# Side-chain replacements in a nanobody against a DUF2513 protein

Target, a DUF2513 domain-containing protein from Pseudoramibacter: MKLNNDCVRDILLCIEGLSFGQTLEIPDLLNAYPQYSEDELTYTCLKLSEANLIECQIYTYINMSVPGISRIMDLTSEGHQFINKIRDKTVWAKIKSKLPEAVINSIPALIQAINSLAMK

Starting binder, a 120-residue nanobody: QVQLQESGGGLVQAGGSLRLSCAASGSKIFVLTFGWYRQAPGKQRELLASIAVSGSTNYADSVKDRFTISRDNAKNTVYLQINSLKPEDTAVYYCNSEHRGYGGKAEQYWGQGTQVTVSS

Modelled complex:
Amino acid sequence: MKLNNDCVRDILLCIEGLSFGQTLEIPDLLNAYPQYSEDELTYTCLKLSEANLIECQIYTYINMSVPGISRIMDLTSEGHQFINKIRDKTVWAKIKSKLPEAVINSIPALIQAINSLAMK
Amino acid sequence: QVQLQESGGGLVQAGGSLRLSCAASGSKIFVLTFGWYRQAPGKQRELLASIAVSGSTNYADSVKDRFTISRDNAKNTVYLQINSLKPEDTAVYYCNSEHRGYGGKAEQYWGQGTQVTVSS
């Protein structure tokens, strides 16, 4: 499944909207962003967790080929730093127009690309 | 679980205006899409307007020039401004929220409704 940069940003914004002590589940993201499938939201959360941008609780049951997500708890410090760079819709549109499409297939690559654009 | 309560209905003369309110309570209200519906006696319930998390709105063609949906996330309240009222607008008006569970199935939750009566 390809990484969707808008899905990445939307998930991070949704997690930032949590009050202290609240958590999200995948259905909450489906409600907020019905343009994304359950699979795309789960995939994107797994990649965000692997890159240490979010904290989530992952589960595996018998005969599962990929992990599920039971709870999404918070942004990490790195997650907060990342979302601060891309929160503004106008800034995000400009960043997307300058991102090299061929190299953006992972969260670490996206982070590096955005950081490079911020340094000029 | 979400609870919805409508208010602001009543008797109004043709050409008048009302502002309907829908107070939402429950967990994570900010991730929900809201809608306003109405049902006149002997007719099917019809969608009038909806508002997404993003603030994007949708309107039925029959009302798009007269009705305005808005939301105030700080107050967990959704509004329907209904202008230039006609006797044909007489109905019970319902607030609705949509919940998606795992598997993408949508469940809809309804308020009890508020009566709008337009006299000529």
């Amino acid at each position: 499944m390809k990484l969707n940069n808008d899905c990445v940003r939307d998930i991070l914004l949704c997690i930032e909207g949590l009050s202290f002590g609240q958590t999200l589940e995948i259905p909450d993201l489906l409600n907020a962003y019905p343009q994304y499938s359950e699979d795309e939201l789960t995939y994107t959360c797994l990649k965000l967790s692997e890159a240490n941008l979010i904290e989530c609780q992952i589960y595996t049951y018998i005969n599962m080929s990929v992990p599920g997500i039971s709870r999404i708890m918070d942004l990490t410090s790195e997650g907060h730093q990342f979302i601060n760079k891309i929160r503004d819709k106008t800034v995000w549109a400009k960043i997307k127009s300058k991102l090299p499409e061929a190299v953006i297939n992972s969260i670490p690559a996206l982070i590096q690309a955005i950081n490079s654009l911020a340094m000029k | 679980q979400v609870q919805l309560q409508e208010s602001g209905g009543g008797l109004v003369q043709a050409g008048g205006s009302l502002r309907l309110s829908c107070a939402a309570s429950g967990s994570k209200i900010f991730v929900l899409t809201f809608g306003w519906y109405r049902q006149a006696p002997g007719k099917q319930r019809e969608l009038l307007a909806s508002i997404a998390v993003s603030g994007s709105t949708n309107y039925a063609d029959s009302v798009k020039d007269r009705f305005t949906i808005s939301r105030d996330n700080a107050k967990n309240t959704v509004y329907l401004q209904i202008n230039s009222l006609k006797p044909e607008d007489t109905a019970v008006y319902y607030c609705n929220s949509e919940h998606r569970g795992y598997g993408g199935k949508a469940e809809q939750y309804w308020g009890q409704g508020t009566q709008v009566t337009v006299s000529s």

The target site comprised helical residues (Cys14, Ile26 to Asp28, Asn31, Ala32), loop residues (Leu18, Gln22 to Glu25, Tyr33 to Gln35) and Ile69 on a strand. The nanobody faced it with all three CDR loops. Numbering runs sequentially along each chain and follows no antibody scheme.

All structures and binding effects here came from computation, and none from measurement. Each step made replacements in the incumbent, the best design up to that point.

## Step 1: K28Q/Y102D

Binder Lys28, in CDR1, lay against target Asp28, formed a salt bridge with it and hydrogen-bonded to the Thr23 backbone. Binder Tyr102, in CDR3, rested on target Pro27. The pair of replacements underperformed in silico and gave no reliable pose. Removing a positive charge while adding a negative one probably suited this acidic surface poorly.

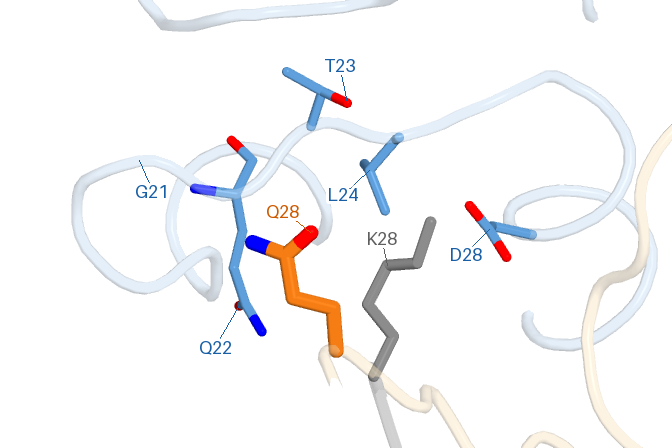
K28Q, overlaid on the earlier pose near target Thr23 and Asp28, with the old side chain gray, the new one orange and target residues blue. Here and below, any dashes link polar atoms that lie close in one sampled model; the text goes by what most predictions agree on, which may be fewer bonds.

## Step 2: V31F/H99Y

Binder Val31 (CDR1) touched target Asp28 and Ala32, while binder His99 (CDR3) only grazed Asn31. Predicted affinity rose sharply, and this design became the incumbent.

Phe31 kept the valine's contacts and reached target Cys14 and Leu24. Tyr99 lay against target Pro27, Asp28 and Asn31, hydrogen-bonding to both the side chain and backbone of Asp28. Binder Lys28 traded its Thr23 bond for a salt bridge with target Glu25. Both rings plausibly covered underused surface, though their contributions could not be separated.

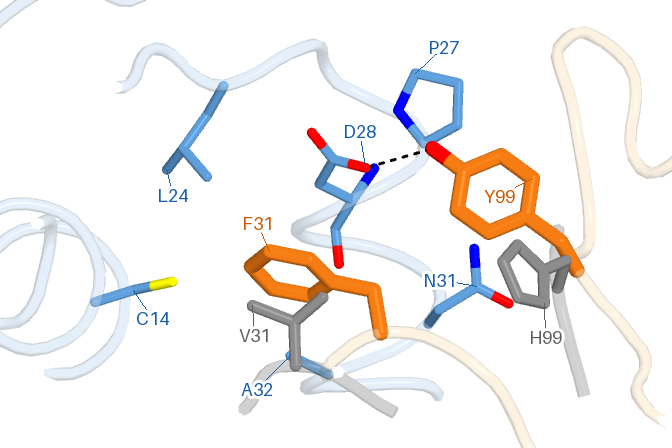
V31F/H99Y with target Cys14, Leu24, Pro27, Asp28, Asn31 and Ala32.

## Step 3: R100P/Y102L

Binder Arg100 made a backbone hydrogen bond to target Asn31, and Tyr102 covered target Pro27. The change was predicted to weaken binding greatly, and no dependable pose emerged. Proline lacks an amide hydrogen and restricts the backbone, which may have disturbed CDR3 just as leucine removed its ring from Pro27.

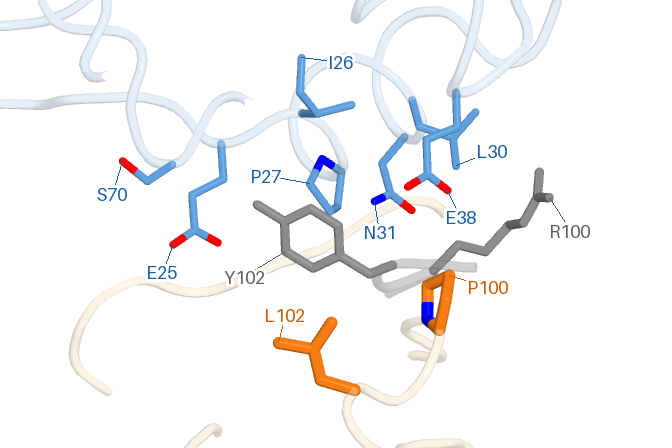
R100P/Y102L, overlaid on the earlier pose near target Pro27, Asn31 and Glu38.

## Step 4: F31L/Y99L

Binder Phe31 contacted target Cys14, Leu24, Asp28 and Ala32, and binder Tyr99 spanned Pro27, Asp28 and Asn31. The predicted effect was strongly negative, with the binder's placement left uncertain. Leucine is hydrophobic but shorter than either ring and has no hydrogen-bonding side chain, so greasiness alone was apparently insufficient.

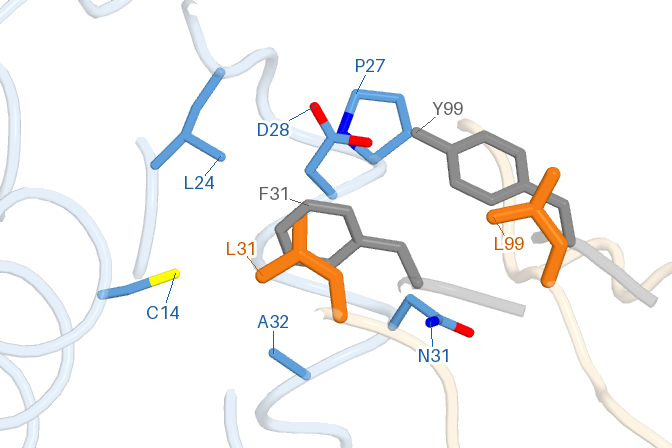
F31L/Y99L with target Cys14, Leu24, Pro27, Asp28 and Asn31.

## Step 5: K28Y/Y99H

Binder Lys28 paired with target Glu25 and Asp28, and Tyr99 hydrogen-bonded to that same aspartate. This variant badly underperformed the incumbent in silico and lacked a trustworthy pose. Tyrosine cannot form salt bridges, and histidine at 99 had made little contact originally, so both links to target Asp28 may have suffered.

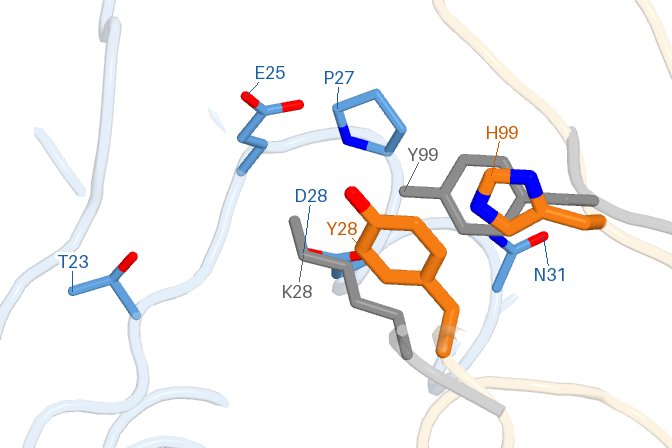
K28Y/Y99H with target Thr23, Glu25, Pro27 and Asp28.

## Step 6: Y102H/G104A

Binder Tyr102 sat on target Pro27, and Gly104 brushed target Glu38. Predicted affinity fell. His102 retained Pro27 and added a hydrogen bond to Glu38, but Ala104 made no stable contact and binder Val53 lost target Asn31. The extra bond did not bring a net gain, perhaps because the ring was smaller or the loop less flexible.

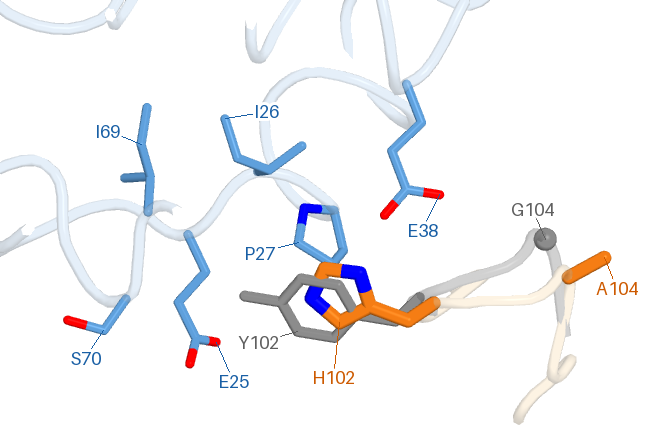
Y102H/G104A with target Ile26, Pro27, Glu38 and Ile69.

## Step 7: F31Y/R100H

Binder Phe31 reached target Cys14 and Leu24, while Arg100 bonded through its backbone to target Asn31. Together the replacements were predicted to weaken binding substantially.

His100 kept the backbone bond, but Tyr31 lost Cys14 and binder Val53 slipped from Asn31. The hydroxyl may have fitted the nonpolar patch poorly, or arginine's charge may have mattered near an acidic target.

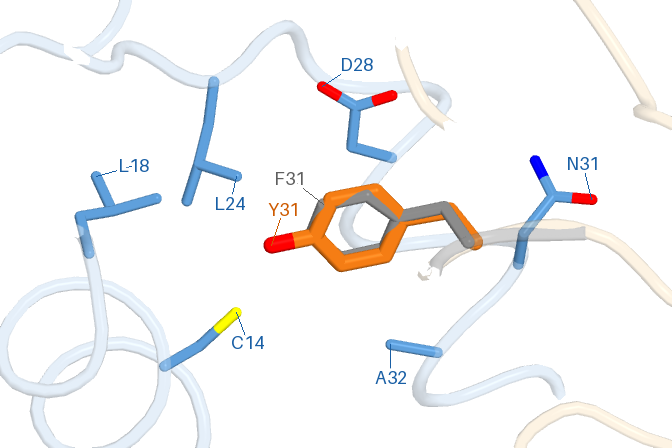
F31Y with target Cys14, Leu18, Leu24, Asp28 and Ala32.

## Step 8: R100E/Y102L

Binder Arg100 and Tyr102 held CDR3 against target Asn31 and Pro27, respectively. Predicted affinity dropped steeply, and the complex could not be modelled with confidence. Charge repulsion was one possible cause, but Y102L had also been present in step 3, so glutamate could not be singled out.

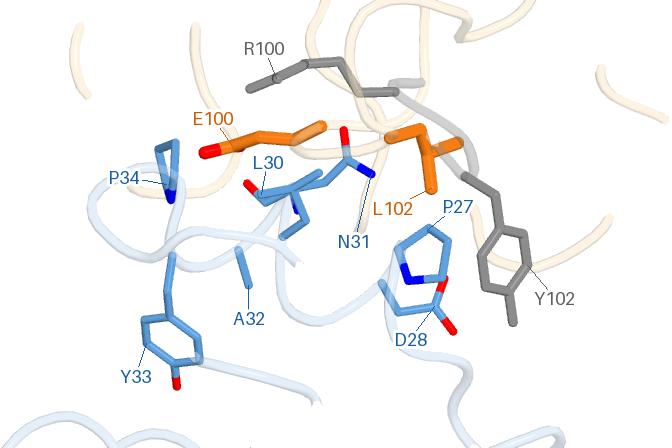
R100E/Y102L, overlaid on the earlier pose near target Pro27, Asp28 and Asn31.

## Step 9: F31Y/G101P

Binder Phe31 occupied the target patch around Cys14 and Leu24, and Gly101 made only glancing contact with target Pro27. The predicted effect was heavily negative, with no settled pose. This second setback involving Tyr31 cast further suspicion on the hydroxyl, although proline could also have distorted CDR3.

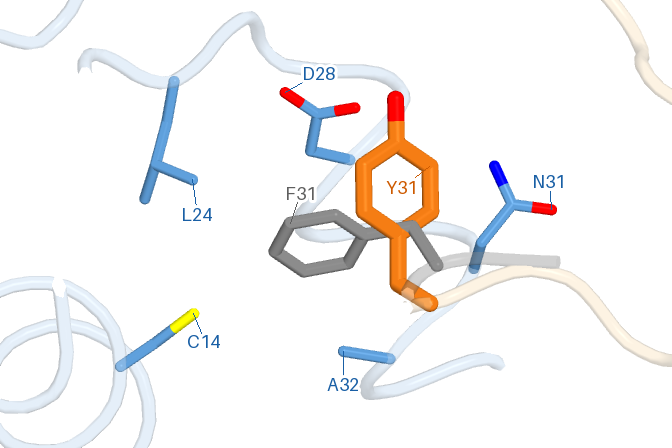
F31Y, overlaid on the earlier pose near target Cys14, Leu24 and Ala32.

## Step 10: F31L/Y102L

The ring of binder Phe31 met target Cys14, Leu24, Asp28 and Ala32, and that of Tyr102 met Pro27. In silico the variant underperformed by a wide margin, yielding no credible pose. Branched side chains probably could not reproduce the broad contact of flat rings.

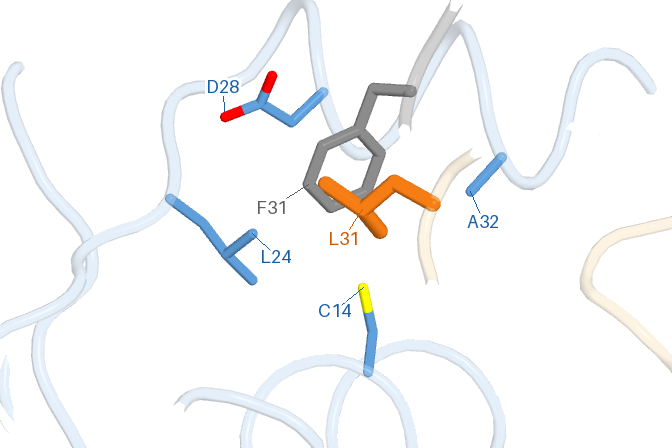
F31L with target Cys14, Leu24, Asp28 and Ala32.

## Step 11: V53G/S54G

In CDR2, binder Val53 touched target Asn31 and Ala32, while Ser54 had no lasting contact. The double replacement outperformed the incumbent in silico and took its place.

Gly53 hardly touched the target, but Gly54 formed a backbone-to-backbone hydrogen bond with Ala32. Binder Phe30 gained target Ala32, Phe31 gained Leu18, and Lys28 recovered the Thr23 backbone. Losses included Lys28's Glu25 salt bridge and Asp28 packing, and binder Gly103's bond to Glu38. Shedding side chains probably let CDR2 approach more closely and CDR1 resettle.

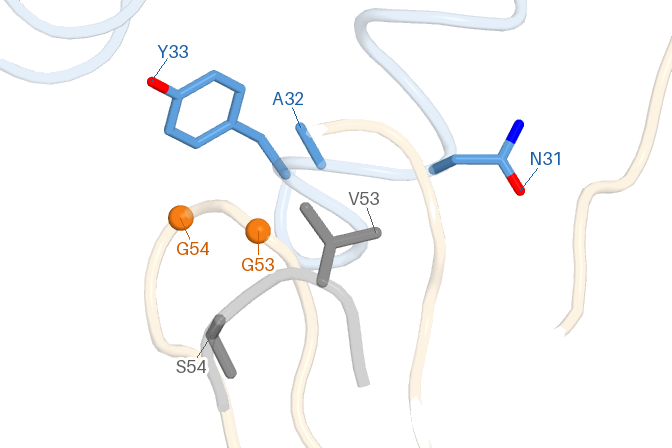
V53G/S54G with target Asn31, Ala32 and Tyr33.

## Step 12: G53V/S56P

Binder Gly53 skimmed target Asn31 and Ala32, and Ser56 lay against target Pro34. A large fall in predicted affinity followed.

Val53 contacted Ala32 again, but Pro56 left Pro34 and only brushed Gln35. Binder Tyr102 gained target Ile26, while Lys28 lost Thr23 and Phe30 lost Ala32. Added bulk or stiffness in CDR2 seemed to undo part of the closer fit.

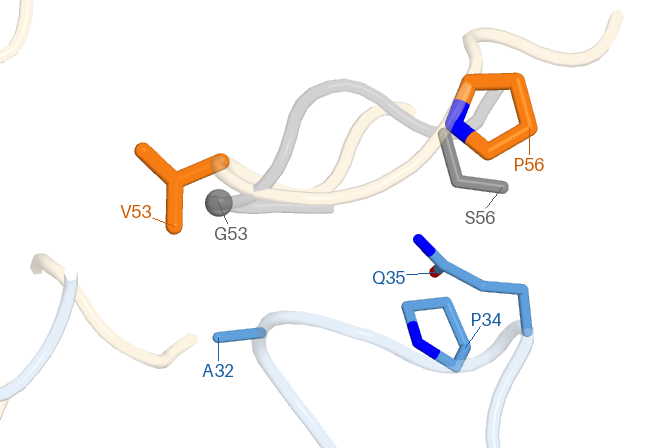
G53V/S56P with target Ala32, Pro34 and Gln35.

## Step 13: S56F/Y99W

Binder Ser56 touched target Pro34, and Tyr99 covered Pro27, Asp28 and Asn31 while hydrogen-bonding to Asp28. These replacements were predicted to strengthen binding, and both were carried forward.

Phe56 extended across target Pro34 and Gln35. Trp99 kept the tyrosine's packing partners and its bond to the Asp28 side chain, though not the backbone bond. Aromatic rings stack well on proline, so broader coverage at either position could explain the gain.

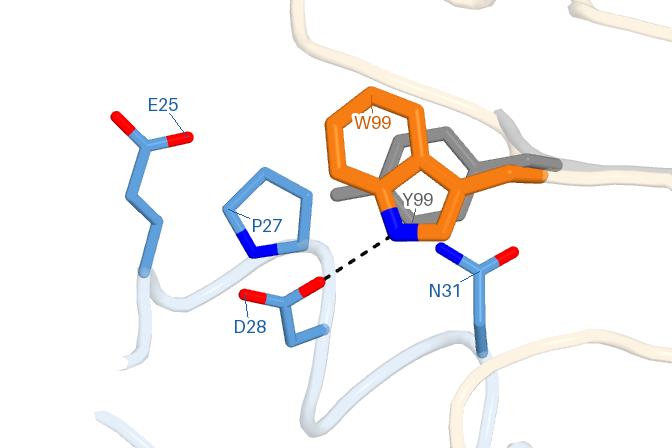
Y99W with target Glu25, Pro27, Asp28 and Asn31.

## Step 14: F30M/W99Y

Binder Phe30 nestled against target Cys14, Ala32 and Tyr33, and Trp99 lay over Pro27, Asp28 and Asn31. Predicted affinity fell far below the incumbent's.

Met30 barely reached Cys14, and Tyr99 kept a hydrogen bond to Asp28 but no longer packed against it. Binder Phe31 lost target Leu18 and Ala32, and Lys28 lost Thr23. Since tyrosine had served at 99 before, loosening of CDR1 by methionine was the likelier cause, though it was not isolated.

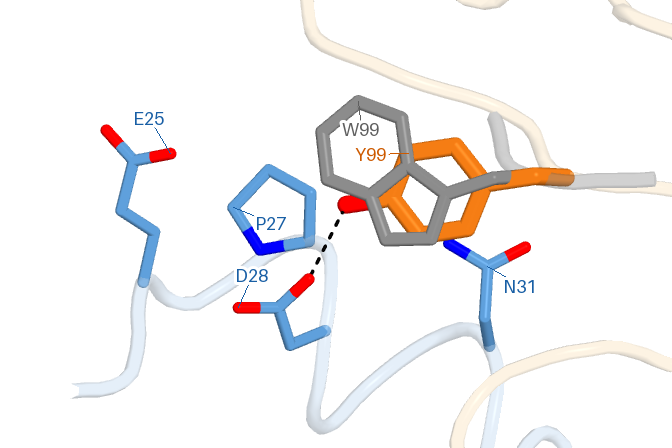
W99Y with target Glu25, Pro27, Asp28 and Asn31.

## Step 15: F31W/G53I

Binder Phe31 was surrounded by target Cys14, Leu18, Leu24, Asp28 and Ala32, while Gly53 just grazed Asn31 and Ala32. The predicted effect was severely negative, and no convincing pose was found. Both replacements added bulk, which may have crowded a closely fitted interface.

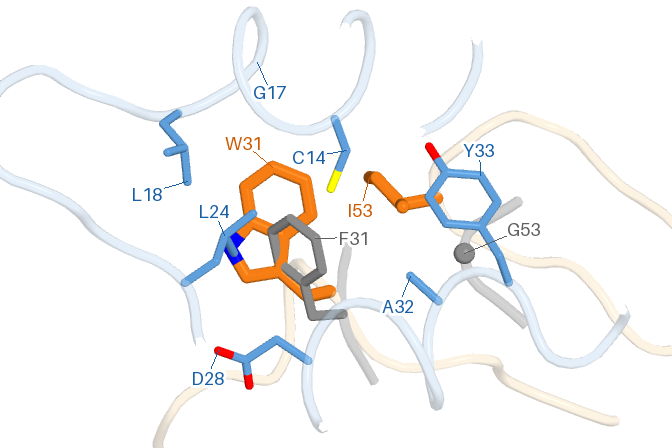
F31W/G53I with target Cys14, Leu18, Leu24 and Ala32.

## Step 16: F30Y/G54D

Binder Phe30 contacted target Cys14, Ala32 and Tyr33, and Gly54 bonded to the Ala32 backbone. The variant greatly underperformed in silico, its pose unresolved. A hydroxyl may have been costly to bury, and aspartate may have hindered the close backbone approach.

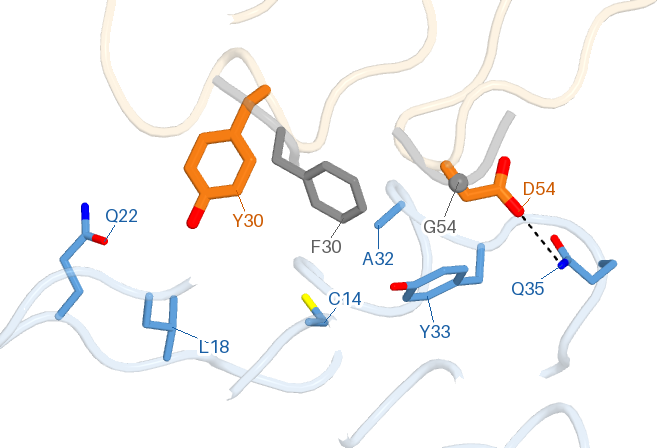
F30Y/G54D with target Cys14, Leu18, Ala32 and Tyr33.

## Step 17: T33S/W99L

Binder Thr33 hydrogen-bonded to the backbone of target Asn31, and Trp99 engaged Pro27, Asp28 and Asn31. Binding was predicted to weaken drastically, again without a reliable pose. Serine retains a hydroxyl, whereas leucine lacks both the ring and its hydrogen-bond donor, so W99L seemed the more disruptive replacement.

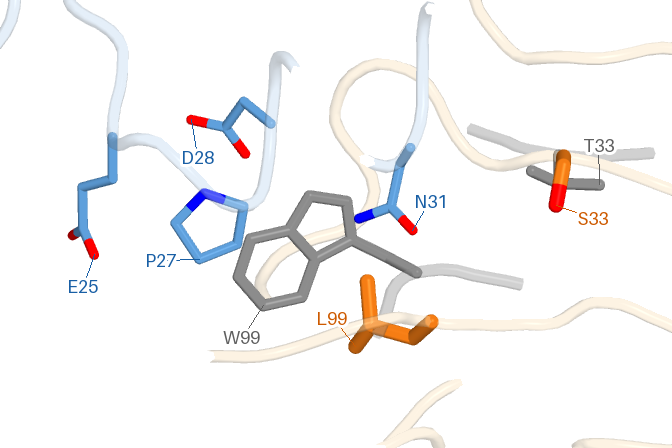
T33S/W99L with target Glu25, Pro27, Asp28 and Asn31.

## The resulting design

The best design overall came from step 13: QVQLQESGGGLVQAGGSLRLSCAASGSKIFFLTFGWYRQAPGKQRELLASIAGGGFTNYADSVKDRFTISRDNAKNTVYLQINSLKPEDTAVYYCNSEWRGYGGKAEQYWGQGTQVTVSS

It carried V31F/V53G/S54G/S56F/H99W, far outperformed the starting nanobody in silico and had a confidently predicted interface.

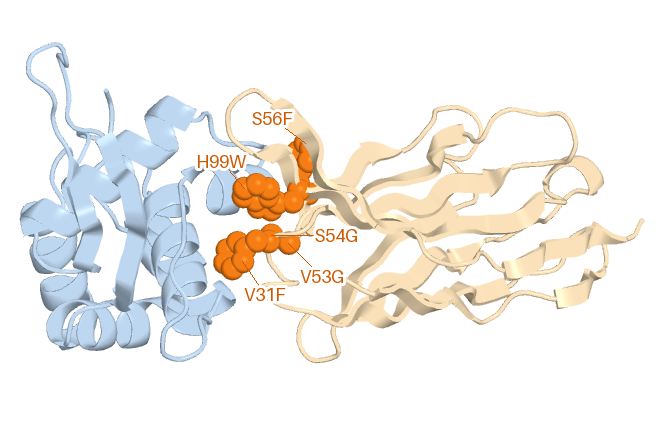
The final complex, with the target pale blue, the binder pale orange and side chains differing from the start as orange spheres.

## What the predictions favor at this site

The predictions favored aromatic coverage. Binder positions 30 and 31 suited phenylalanine, together covering target Cys14, Leu18, Leu24, Ala32 and Tyr33. Position 99 suited a large ring able to hydrogen-bond to target Asp28, with tryptophan in the best design. Binder Tyr102 and Phe56 covered target Pro27 and Pro34, respectively.

Glycines at binder positions 53 and 54 were favored, apparently allowing a backbone bond to target Ala32. Binder Lys28 supplied a positive charge for target Asp28, while Thr33 and the Arg100 backbone bonded to target Asn31.

Because replacements came in pairs, the warnings apply to patterns more than to single residues. The predictions disfavored leucine in place of interface rings, tyrosine at binder position 30 or 31, extra bulk at 31 and 53, new prolines in CDR2 or CDR3, and swaps that removed positive or added negative charge.